The target was the competence protein ComFB from Pseudomonadota. Its binding site was a mostly helical surface, mixing exposed hydrophobic side chains with charged ones, many of them acidic.

Target sequence: MVFNFEQVHNYYERLVFEEVAGRARAHPSFTADMLADVACVALNRLPARYVRHDVDMMFYLTEQERQAIELSLEEVLQFAFGFVGARAAKQVA

Starting binder, a nanobody (VHH): QLQLVESGGGLVQAGGSMRLSCAASRNIADDLIGWHRQAPGKQRELVAKIGGSRIAYADSVKGRFTISRDNTKNTVYLQMNSLKVEDTAVYYCAASRLYSLRRYWGQGTQVTVSS

In silico complex, binder last:
Amino acid sequence: MVFNFEQVHNYYERLVFEEVAGRARAHPSFTADMLADVACVALNRLPARYVRHDVDMMFYLTEQERQAIELSLEEVLQFAFGFVGARAAKQVA
Amino acid sequence: QLQLVESGGGLVQAGGSMRLSCAASRNIADDLIGWHRQAPGKQRELVAKIGGSRIAYADSVKGRFTISRDNTKNTVYLQMNSLKVEDTAVYYCAASRLYSLRRYWGQGTQVTVSS
């Protein structure tokens, strides 16, 4: 018997990556490494939602749950950009 | 980036049938597609949805409505049978990627069921 866990992923990963990429234009001073740090900070503030297929989550969302996820993403991304930006500003000599 | 056009609406007598079509401007095999409806003075409600191999219906239409998809025509259908006056509404098609919360809406098509 061969086990394959390659499909197992956190549902929020792709959502966060798309959101960070879409917001990068508003933060031109952020490097690629800083944007990756933003994604990490955001993901660590979202609940764990492991799935094999994105449809296992997306298809079953109610309209209320979808709206709650949208609000949570806005909050965690706003925080993550601020946190990474403030940290980078402290490191400038 | 995605355009949706509904068609097939009109006037039908109670007990009758009607098929709605939602034509998409691109391939929608990997999208979550839903039919929603809004009666005058009411909130828009989900009627049926299809994503991957999954299909679901609102309780009020189970057994009467059937959603289907033809990926070669980039079109989703809603077959409506045993129509009731309560089914009178504007019917909207909505689509999103399974990994995105961004949703695209069609313009709507009116369905009127007369007694």
């Amino acid at each position: 018997m061969v086990f394959n866990f390659e499909q197992v992923h956190n549902y929020y990963e792709r959502l966060v990556f798309e959101e960070v990429a879409g917001r990068a234009r508003a933060h031109p001073s952020f490097t690629a490494d800083m944007l990756a740090d933003v994604a990490c900070v955001a993901l660590n503030r979202l609940p764990a939602r492991y799935v094999r297929h994105d449809v296992d989550m997306m298809f079953y969302l109610t309209e209320q749950e979808r709206q709650a996820i949208e609000l949570s993403l806005e909050e965690v991304l706003q925080f993550a950009f601020g946190f990474v930006g403030a940290r980078a500003a402290k490191q400038v000599a | 980036q995605l355009q949706l056009v509904e068609s097939g609406g009109g006037l039908v007598q109670a007990g009758g049938s009607m098929r709605l079509s939602c034509a998409a401007s691109r391939n929608i095999a990997d999208d979550l597609i839903g039919w929603h409806r809004q009666a005058p003075g009411k909130q828009r409600e989900l009627v049926a949805k299809i994503g991957g191999s999954r299909i679901a219906y609102a309780d009020s239409v189970k057994g009467r409505f059937t959603i289907s998809r033809d990926n070669t025509k980039n079109t989703v259908y809603l077959q409506m049978n045993s129509l009731k006056v309560e089914d009178t509404a504007v019917y909207y098609c909505a689509a999103s990627r399974l990994y995105s919360l961004r949703r695209y809406w069609g313009q709507g098509t009116q369905v009127t069921v007369s007694s």

Every structure and outcome here is a computed prediction, with no affinity measurement behind it. Residues are numbered sequentially along each chain, not by an antibody scheme.

At the start, the binder's Leu32 in CDR1 and Lys49, Arg54 and Ala56 in CDR2 gathered around target Phe59. In CDR3, Leu98 lay against target Val55 and Met58, Tyr99 against target Arg14, and Leu101 and Arg103 along the helix carrying target Arg66. Each variant was built on and compared with the baseline, the best design so far.

The first variant combined R54K in CDR2 with S96Q and L101I in CDR3, and it ranked better. Lys54 kept the salt bridge to target Asp56 but lost arginine's hydrogen bond to target Tyr60. The longer Gln96 reached target Met58, while Ile101 traded Met58 for target Leu73 and kept its backbone hydrogen bond to target Arg66. The CDR3 pair may have covered the hydrophobic surface more fully, though no single mutation could be credited. All three were carried forward.

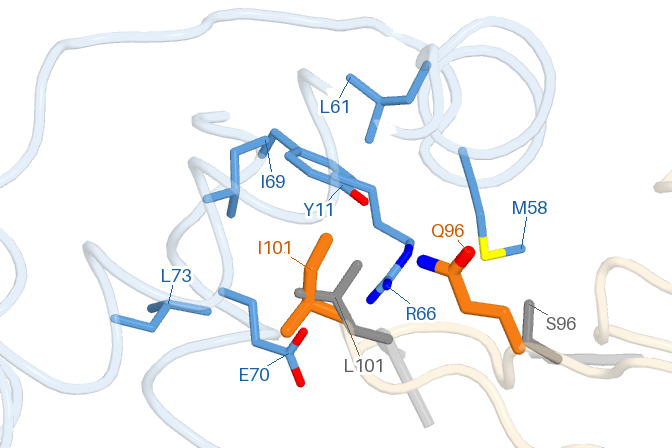
L101I and S96Q near target Met58, Arg66 and Leu73, with old side chains gray, new ones orange and target residues blue. Dashes in these pictures mark polar contacts in a single prediction; the text counts only contacts that most of the models share.

Next came L32E in CDR1, S53G in CDR2 and I101L, with a negative predicted effect. Glu32 gave up target Met58 and formed a salt bridge to target Arg66, while position 53 had no stable contact either way. Leu101 shifted from target Leu73 back to Met58 and lost the backbone hydrogen bond. A new salt bridge did not guarantee a better design.

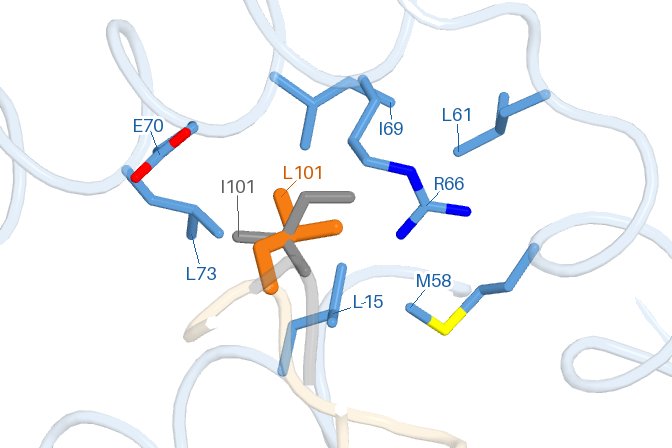
I101L among target Met58, Arg66, Ile69 and Leu73.

With K54G, Y99R and I101L, computed binding went down sharply. The model could not place this binder reliably, so its new contacts were unknown. Glycine removed the side chain that had paired with target Asp56, and Arg99 put a positive charge where tyrosine had met target Arg14. Either could have hurt, as could the leucine.

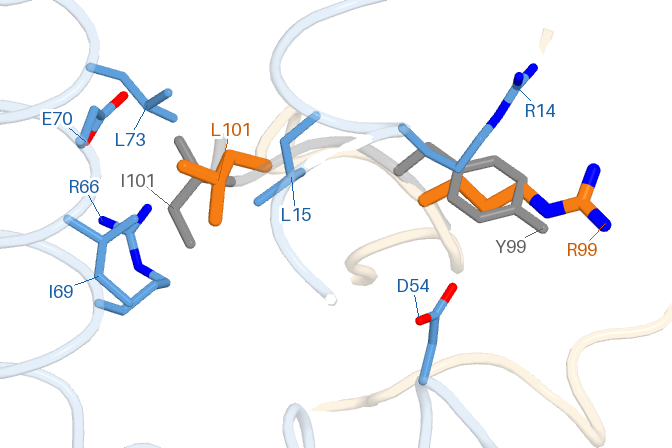
I101L and Y99R with target Arg14, Asp54, Ile69 and Leu73.

The variant carrying K54R, I55T and I101W was inferior by the score. In CDR2, Arg54 regained its hydrogen bond to target Tyr60, and position 55 still only grazed target Phe59. Trp101 hydrogen-bonded to target Glu19 but lost target Arg66 and Ile69, suggesting that the bulky ring could not sit where isoleucine had.

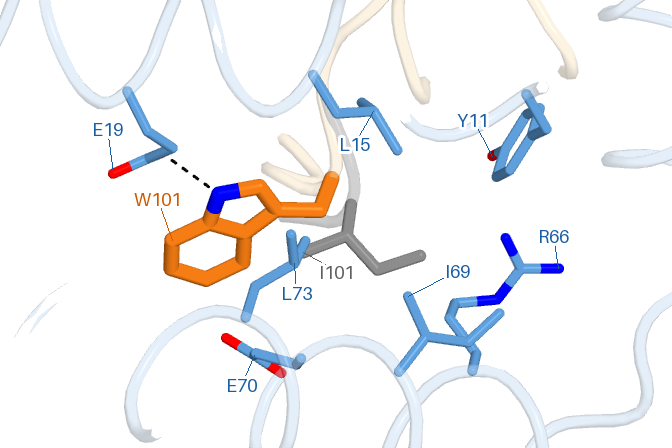
I101W beside target Glu19, Arg66, Glu70 and Leu73.

Together, K54F, Q96D and Y99R made the nanobody less likely to bind, by the model. Phe54 still touched target Asp56 but could not form a salt bridge, and the shorter Asp96 scarcely reached target Met58. Arg99 sat against target Arg14, where the two positive charges probably repelled each other.

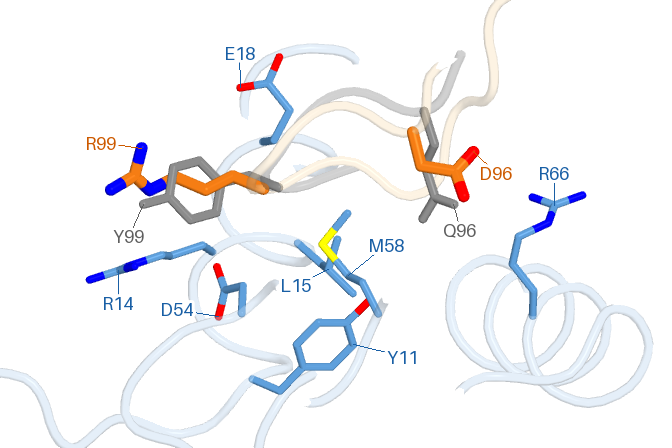
Y99R and Q96D near target Arg14, Asp54, Met58 and Arg66.

For L32E with the CDR3 mutations L98I and Y99E, the predicted effect was positive. Glu32 retained contact with target Met58 and Phe59, as did Ile98 with target Asp54 and Val55. Glu99 left Asp54 but stayed against target Arg14, a plausible charge match even without a salt bridge. Elsewhere, binder Gln96 gained a hydrogen bond to target Arg66, and Ile101 exchanged packing against Arg66 for target Glu19. This variant became the baseline.

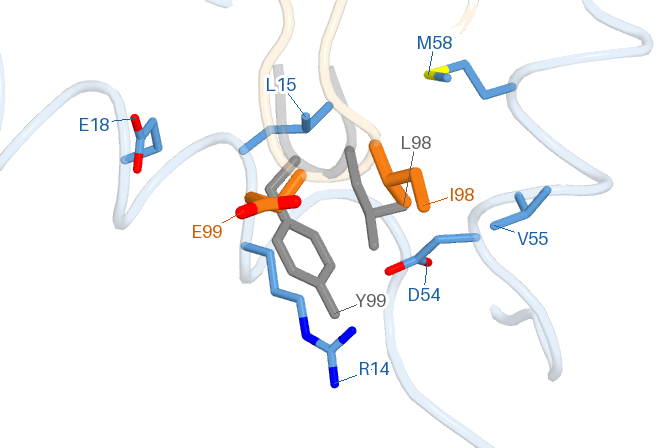
L98I and Y99E beside target Arg14, Asp54 and Val55.

R103E, a single charge reversal in CDR3, ranked far worse. Arg103 had formed a salt bridge with target Glu63 while resting against target Arg66, despite their shared positive charge. No dependable complex emerged with glutamate. The likely cause was that attraction to Glu63 had turned into repulsion.

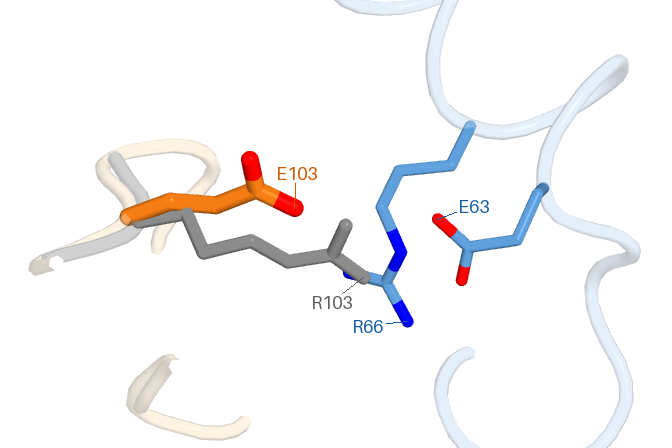
R103E overlaid on the baseline pose, with target Glu63 and Arg66.

When K49I and E99W accompanied R103E, the predicted effect was strongly negative, and the binder's placement was again uncertain. Isoleucine could not supply the side-chain hydrogen bond that lysine offers to the backbone of target Phe59, and Trp99 removed the negative charge beside target Arg14. Since R103E alone had been so damaging, the other two mutations could not be judged.

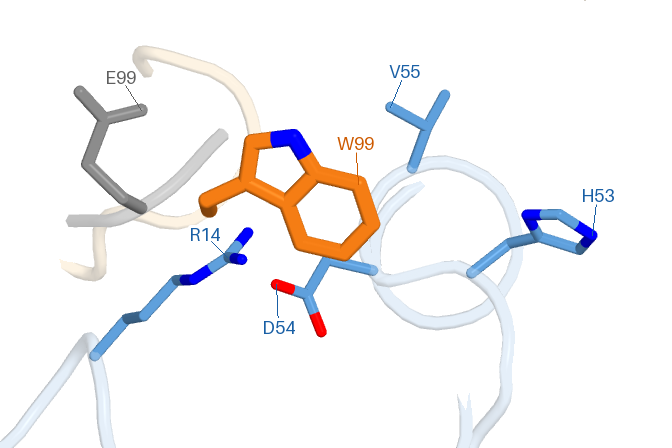
E99W overlaid on the baseline pose, near target Arg14, His53 and Asp54.

R103L put a neutral side chain at the same position, and computed binding went down. Leu103 still leaned on target Arg66, but the salt bridge to target Glu63 was gone, as was one between binder Arg102 and target Glu19. Removing the charge cost less than reversing it, consistent with an electrostatic role for Arg103.

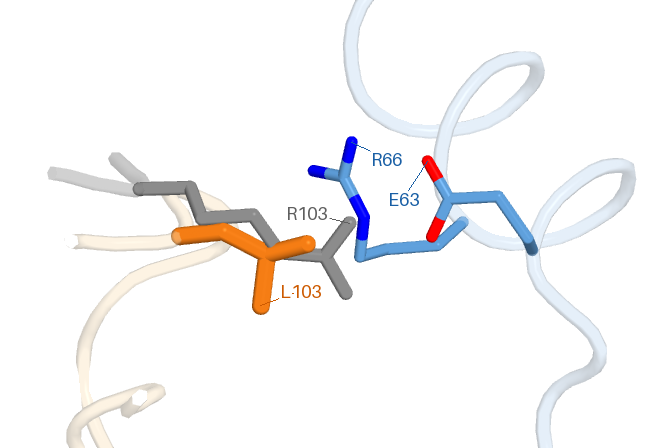
R103L beside target Glu63 and Arg66.

A variant joining K54R to R97K and R102S in CDR3 was far inferior by the score. Arg54 added its hydrogen bond to target Tyr60, but the salt bridges from Arg97 to target Glu18 and from Arg102 to target Glu19 both disappeared. Lys97 kept the charge yet found no lasting partner, so arginine's reach and broad hydrogen-bonding tip may have mattered.

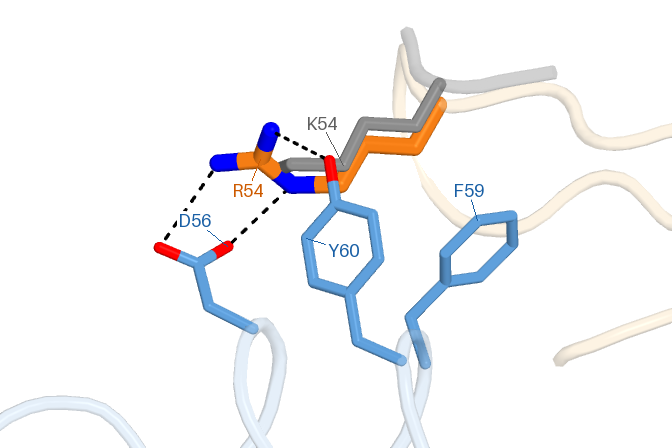
K54R with target Asp56, Phe59 and Tyr60.

The reversion E99Y, made alone, ranked worse. Both side chains lay against target Arg14, but with tyrosine, binder Glu32 lost target Met58 and binder Ile101 lost target Glu19. This isolated a benefit of Glu99, probably its charge complementing Arg14. Undoing one mutation is a direct way to learn what it contributed to a group.

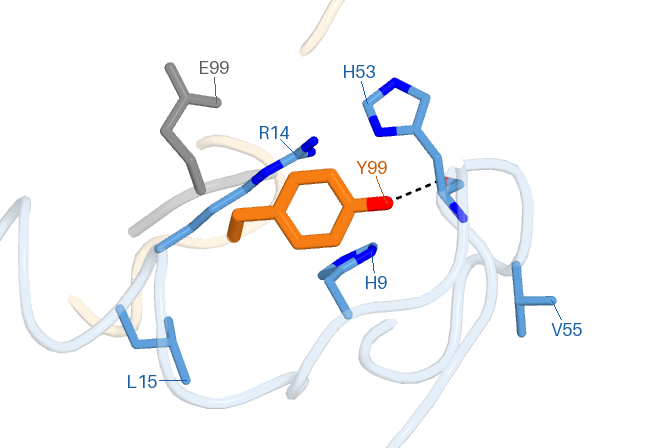
E99Y near target Arg14, Leu15 and Val55.

I50L in CDR2, combined with Q96M and R97Y, left the design much less likely to bind, by the model. Position 50 remained marginal to the interface. Met96 touched target Met58 and Arg66 without glutamine's hydrogen bond, and Tyr97 lost the salt bridge to target Glu18. Binder Glu32 also came away from target Met58 and Phe59. Hydrophobic bulk appeared to be a poor substitute for these polar interactions.

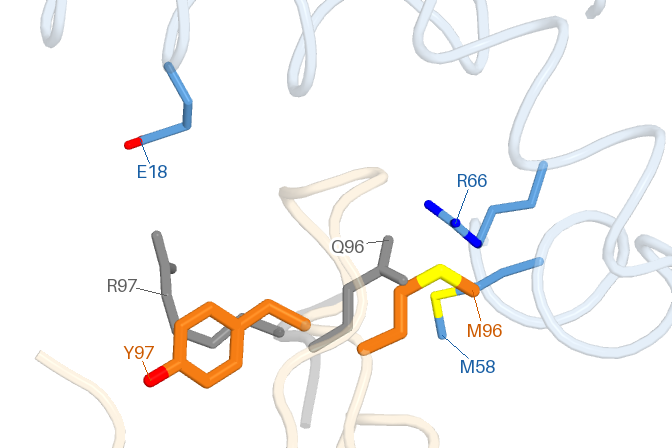
Q96M and R97Y with target Glu18, Met58 and Arg66.

Another single reversion, E32L, had a negative predicted effect. Leucine touched target Met58 and Phe59 just as glutamate had, so the local contacts did not explain the result. Binder Gln96 and Arg103 did lose, respectively, a hydrogen bond and packing with target Arg66. Glu32 may have helped to position that arginine.

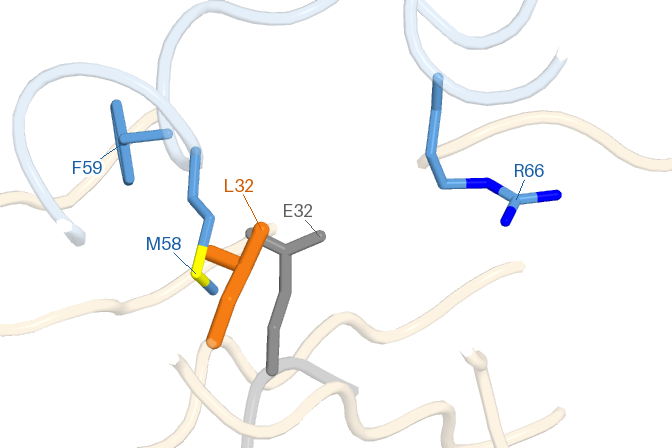
E32L beside target Met58, Phe59 and Arg66.

The combination of I55W, R102L and R103H ranked far worse and yielded no trustworthy arrangement of the complex. It removed the arginines that had paired with target Glu19 and Glu63, and neither leucine nor a mostly neutral histidine would be expected to replace them. Any effect of the large Trp55 could not be separated out.

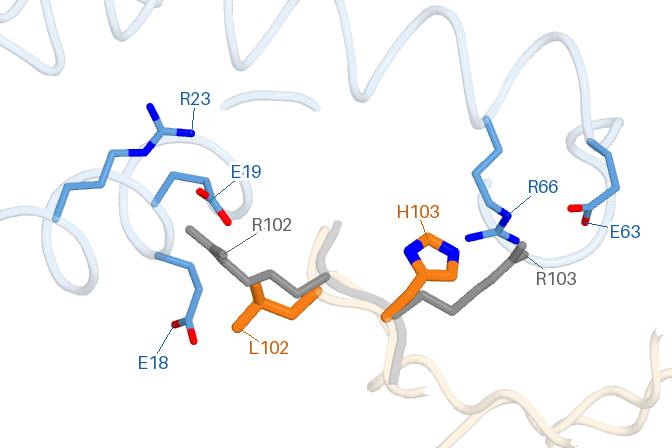
R103H and R102L overlaid on the baseline pose, with target Glu19, Arg23, Glu63 and Arg66.

With I101L alone, computed binding went down steeply. Leu101 kept target Ile69, Glu70 and Leu73 but touched target Leu15 instead of Glu19, and neighboring binder Arg102 lost its salt bridge to that glutamate. Isoleucine branches closer to the backbone than leucine does, and its shape may have held the loop in a more suitable position. Even an exchange of isomers could carry a large penalty.

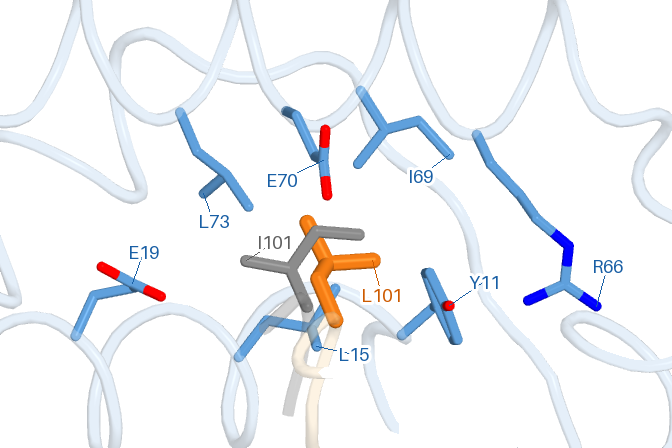
I101L among target Leu15, Glu19, Ile69 and Leu73.

E32L and E99Y, together with R102K, proved inferior by the score. Leu32 kept the same partners, and Tyr99 gained a hydrogen bond to target Arg14 and contact with target Asp54. Lys102, however, lost the salt bridge to target Glu19. Both reversions had already ranked worse alone, so the lysine's share was unclear.

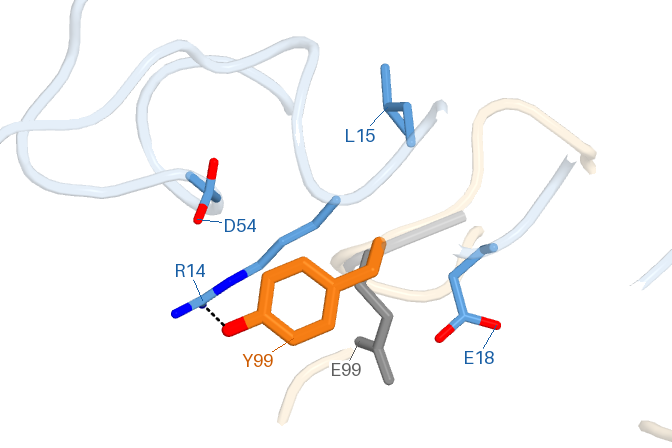
E99Y with target Arg14, Glu18 and Asp54.

The predicted effect of I98K, I101V and R102H, all in CDR3, was strongly negative. Lys98 moved from target Asp54 and Val55 to Met58, and His102 did not pair with target Glu19. Val101 made a backbone hydrogen bond to target Arg66 but, like the lone leucine substitution, exchanged target Glu19 for Leu15. Keeping a branch near the backbone was not enough in this combination.

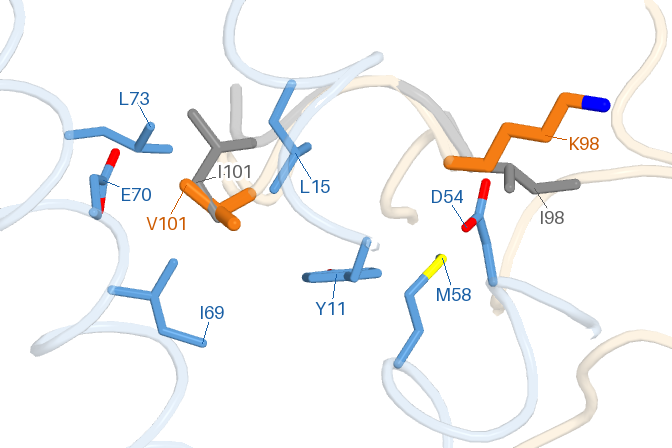
I101V and I98K near target Leu15, Asp54, Met58 and Leu73.

R103D made the nanobody far less likely to bind, by the model. As with glutamate, no reliable binding geometry was found. Two acids of different lengths had now fared alike, strengthening the inference that negative charge did not suit the position facing target Glu63.

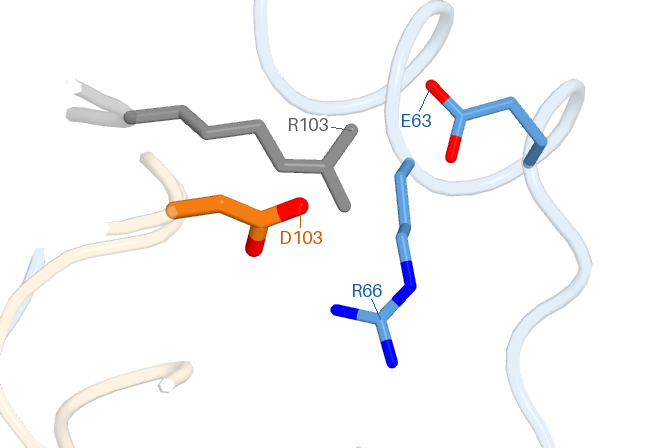
R103D overlaid on the baseline pose, beside target Glu63 and Arg66.

G51I in CDR2 was superior by the score. Glycine had only brushed target Phe59, whereas Ile51 packed against both target Val55 and Phe59. Binder Lys54 shifted from target Tyr60 to Val55, and binder Glu32 lost its contact with Phe59. The added side chain probably filled unused space over this hydrophobic patch, and the mutation was kept.

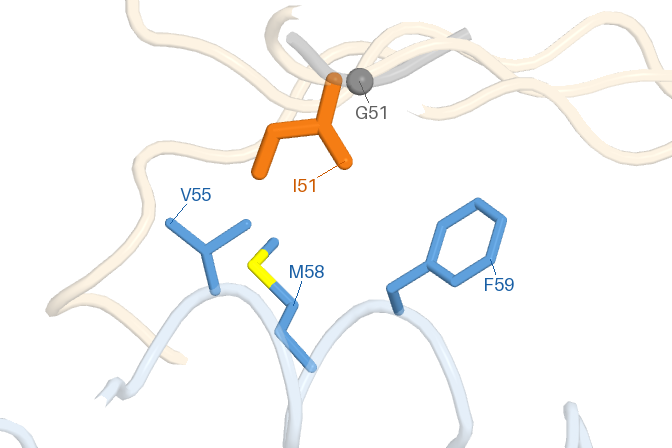
G51I beside target Val55, Met58 and Phe59.

That variant was the best overall. It carried L32E, G51I, R54K, S96Q, L98I, Y99E and L101I, ranked far better than the starting design, and had a confidently predicted interface.

Final sequence: QLQLVESGGGLVQAGGSMRLSCAASRNIADDEIGWHRQAPGKQRELVAKIIGSKIAYADSVKGRFTISRDNTKNTVYLQMNSLKVEDTAVYYCAAQRIESIRRYWGQGTQVTVSS

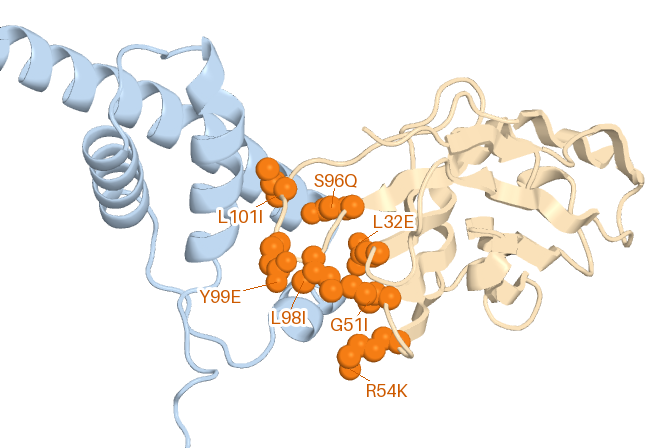
The final complex, with the target pale blue, the binder pale orange and side chains that differ from the start as orange spheres.

Against ComFB, the predictions favored close hydrophobic packing bordered by matched charges. In CDR2, that meant Lys49, Ile51, Lys54 and Ala56 around target Phe59, with a hydrophobic side chain at 51 and a positive one at 54 facing target Asp56. In CDR3, they favored isoleucine at 101 against target Glu70 and Leu73, and arginines at 97, 102 and 103 paired with target Glu18, Glu19 and Glu63. Glutamate was preferred at 99 beside target Arg14 and at 32 beside target Met58, while Gln96 offered a hydrogen bond to target Arg66 and Ile98 covered target Val55. Single mutations supported the choices at binder positions 32, 51, 99, 101 and 103; the rest depended on contacts and grouped changes.

The clearest things to avoid, by these predictions, were an acid at binder position 103 and leucine at 101. Variants that put arginine at 99 or replaced Arg97 or Arg102 also consistently ranked worse, even when the replacement was a seemingly conservative lysine.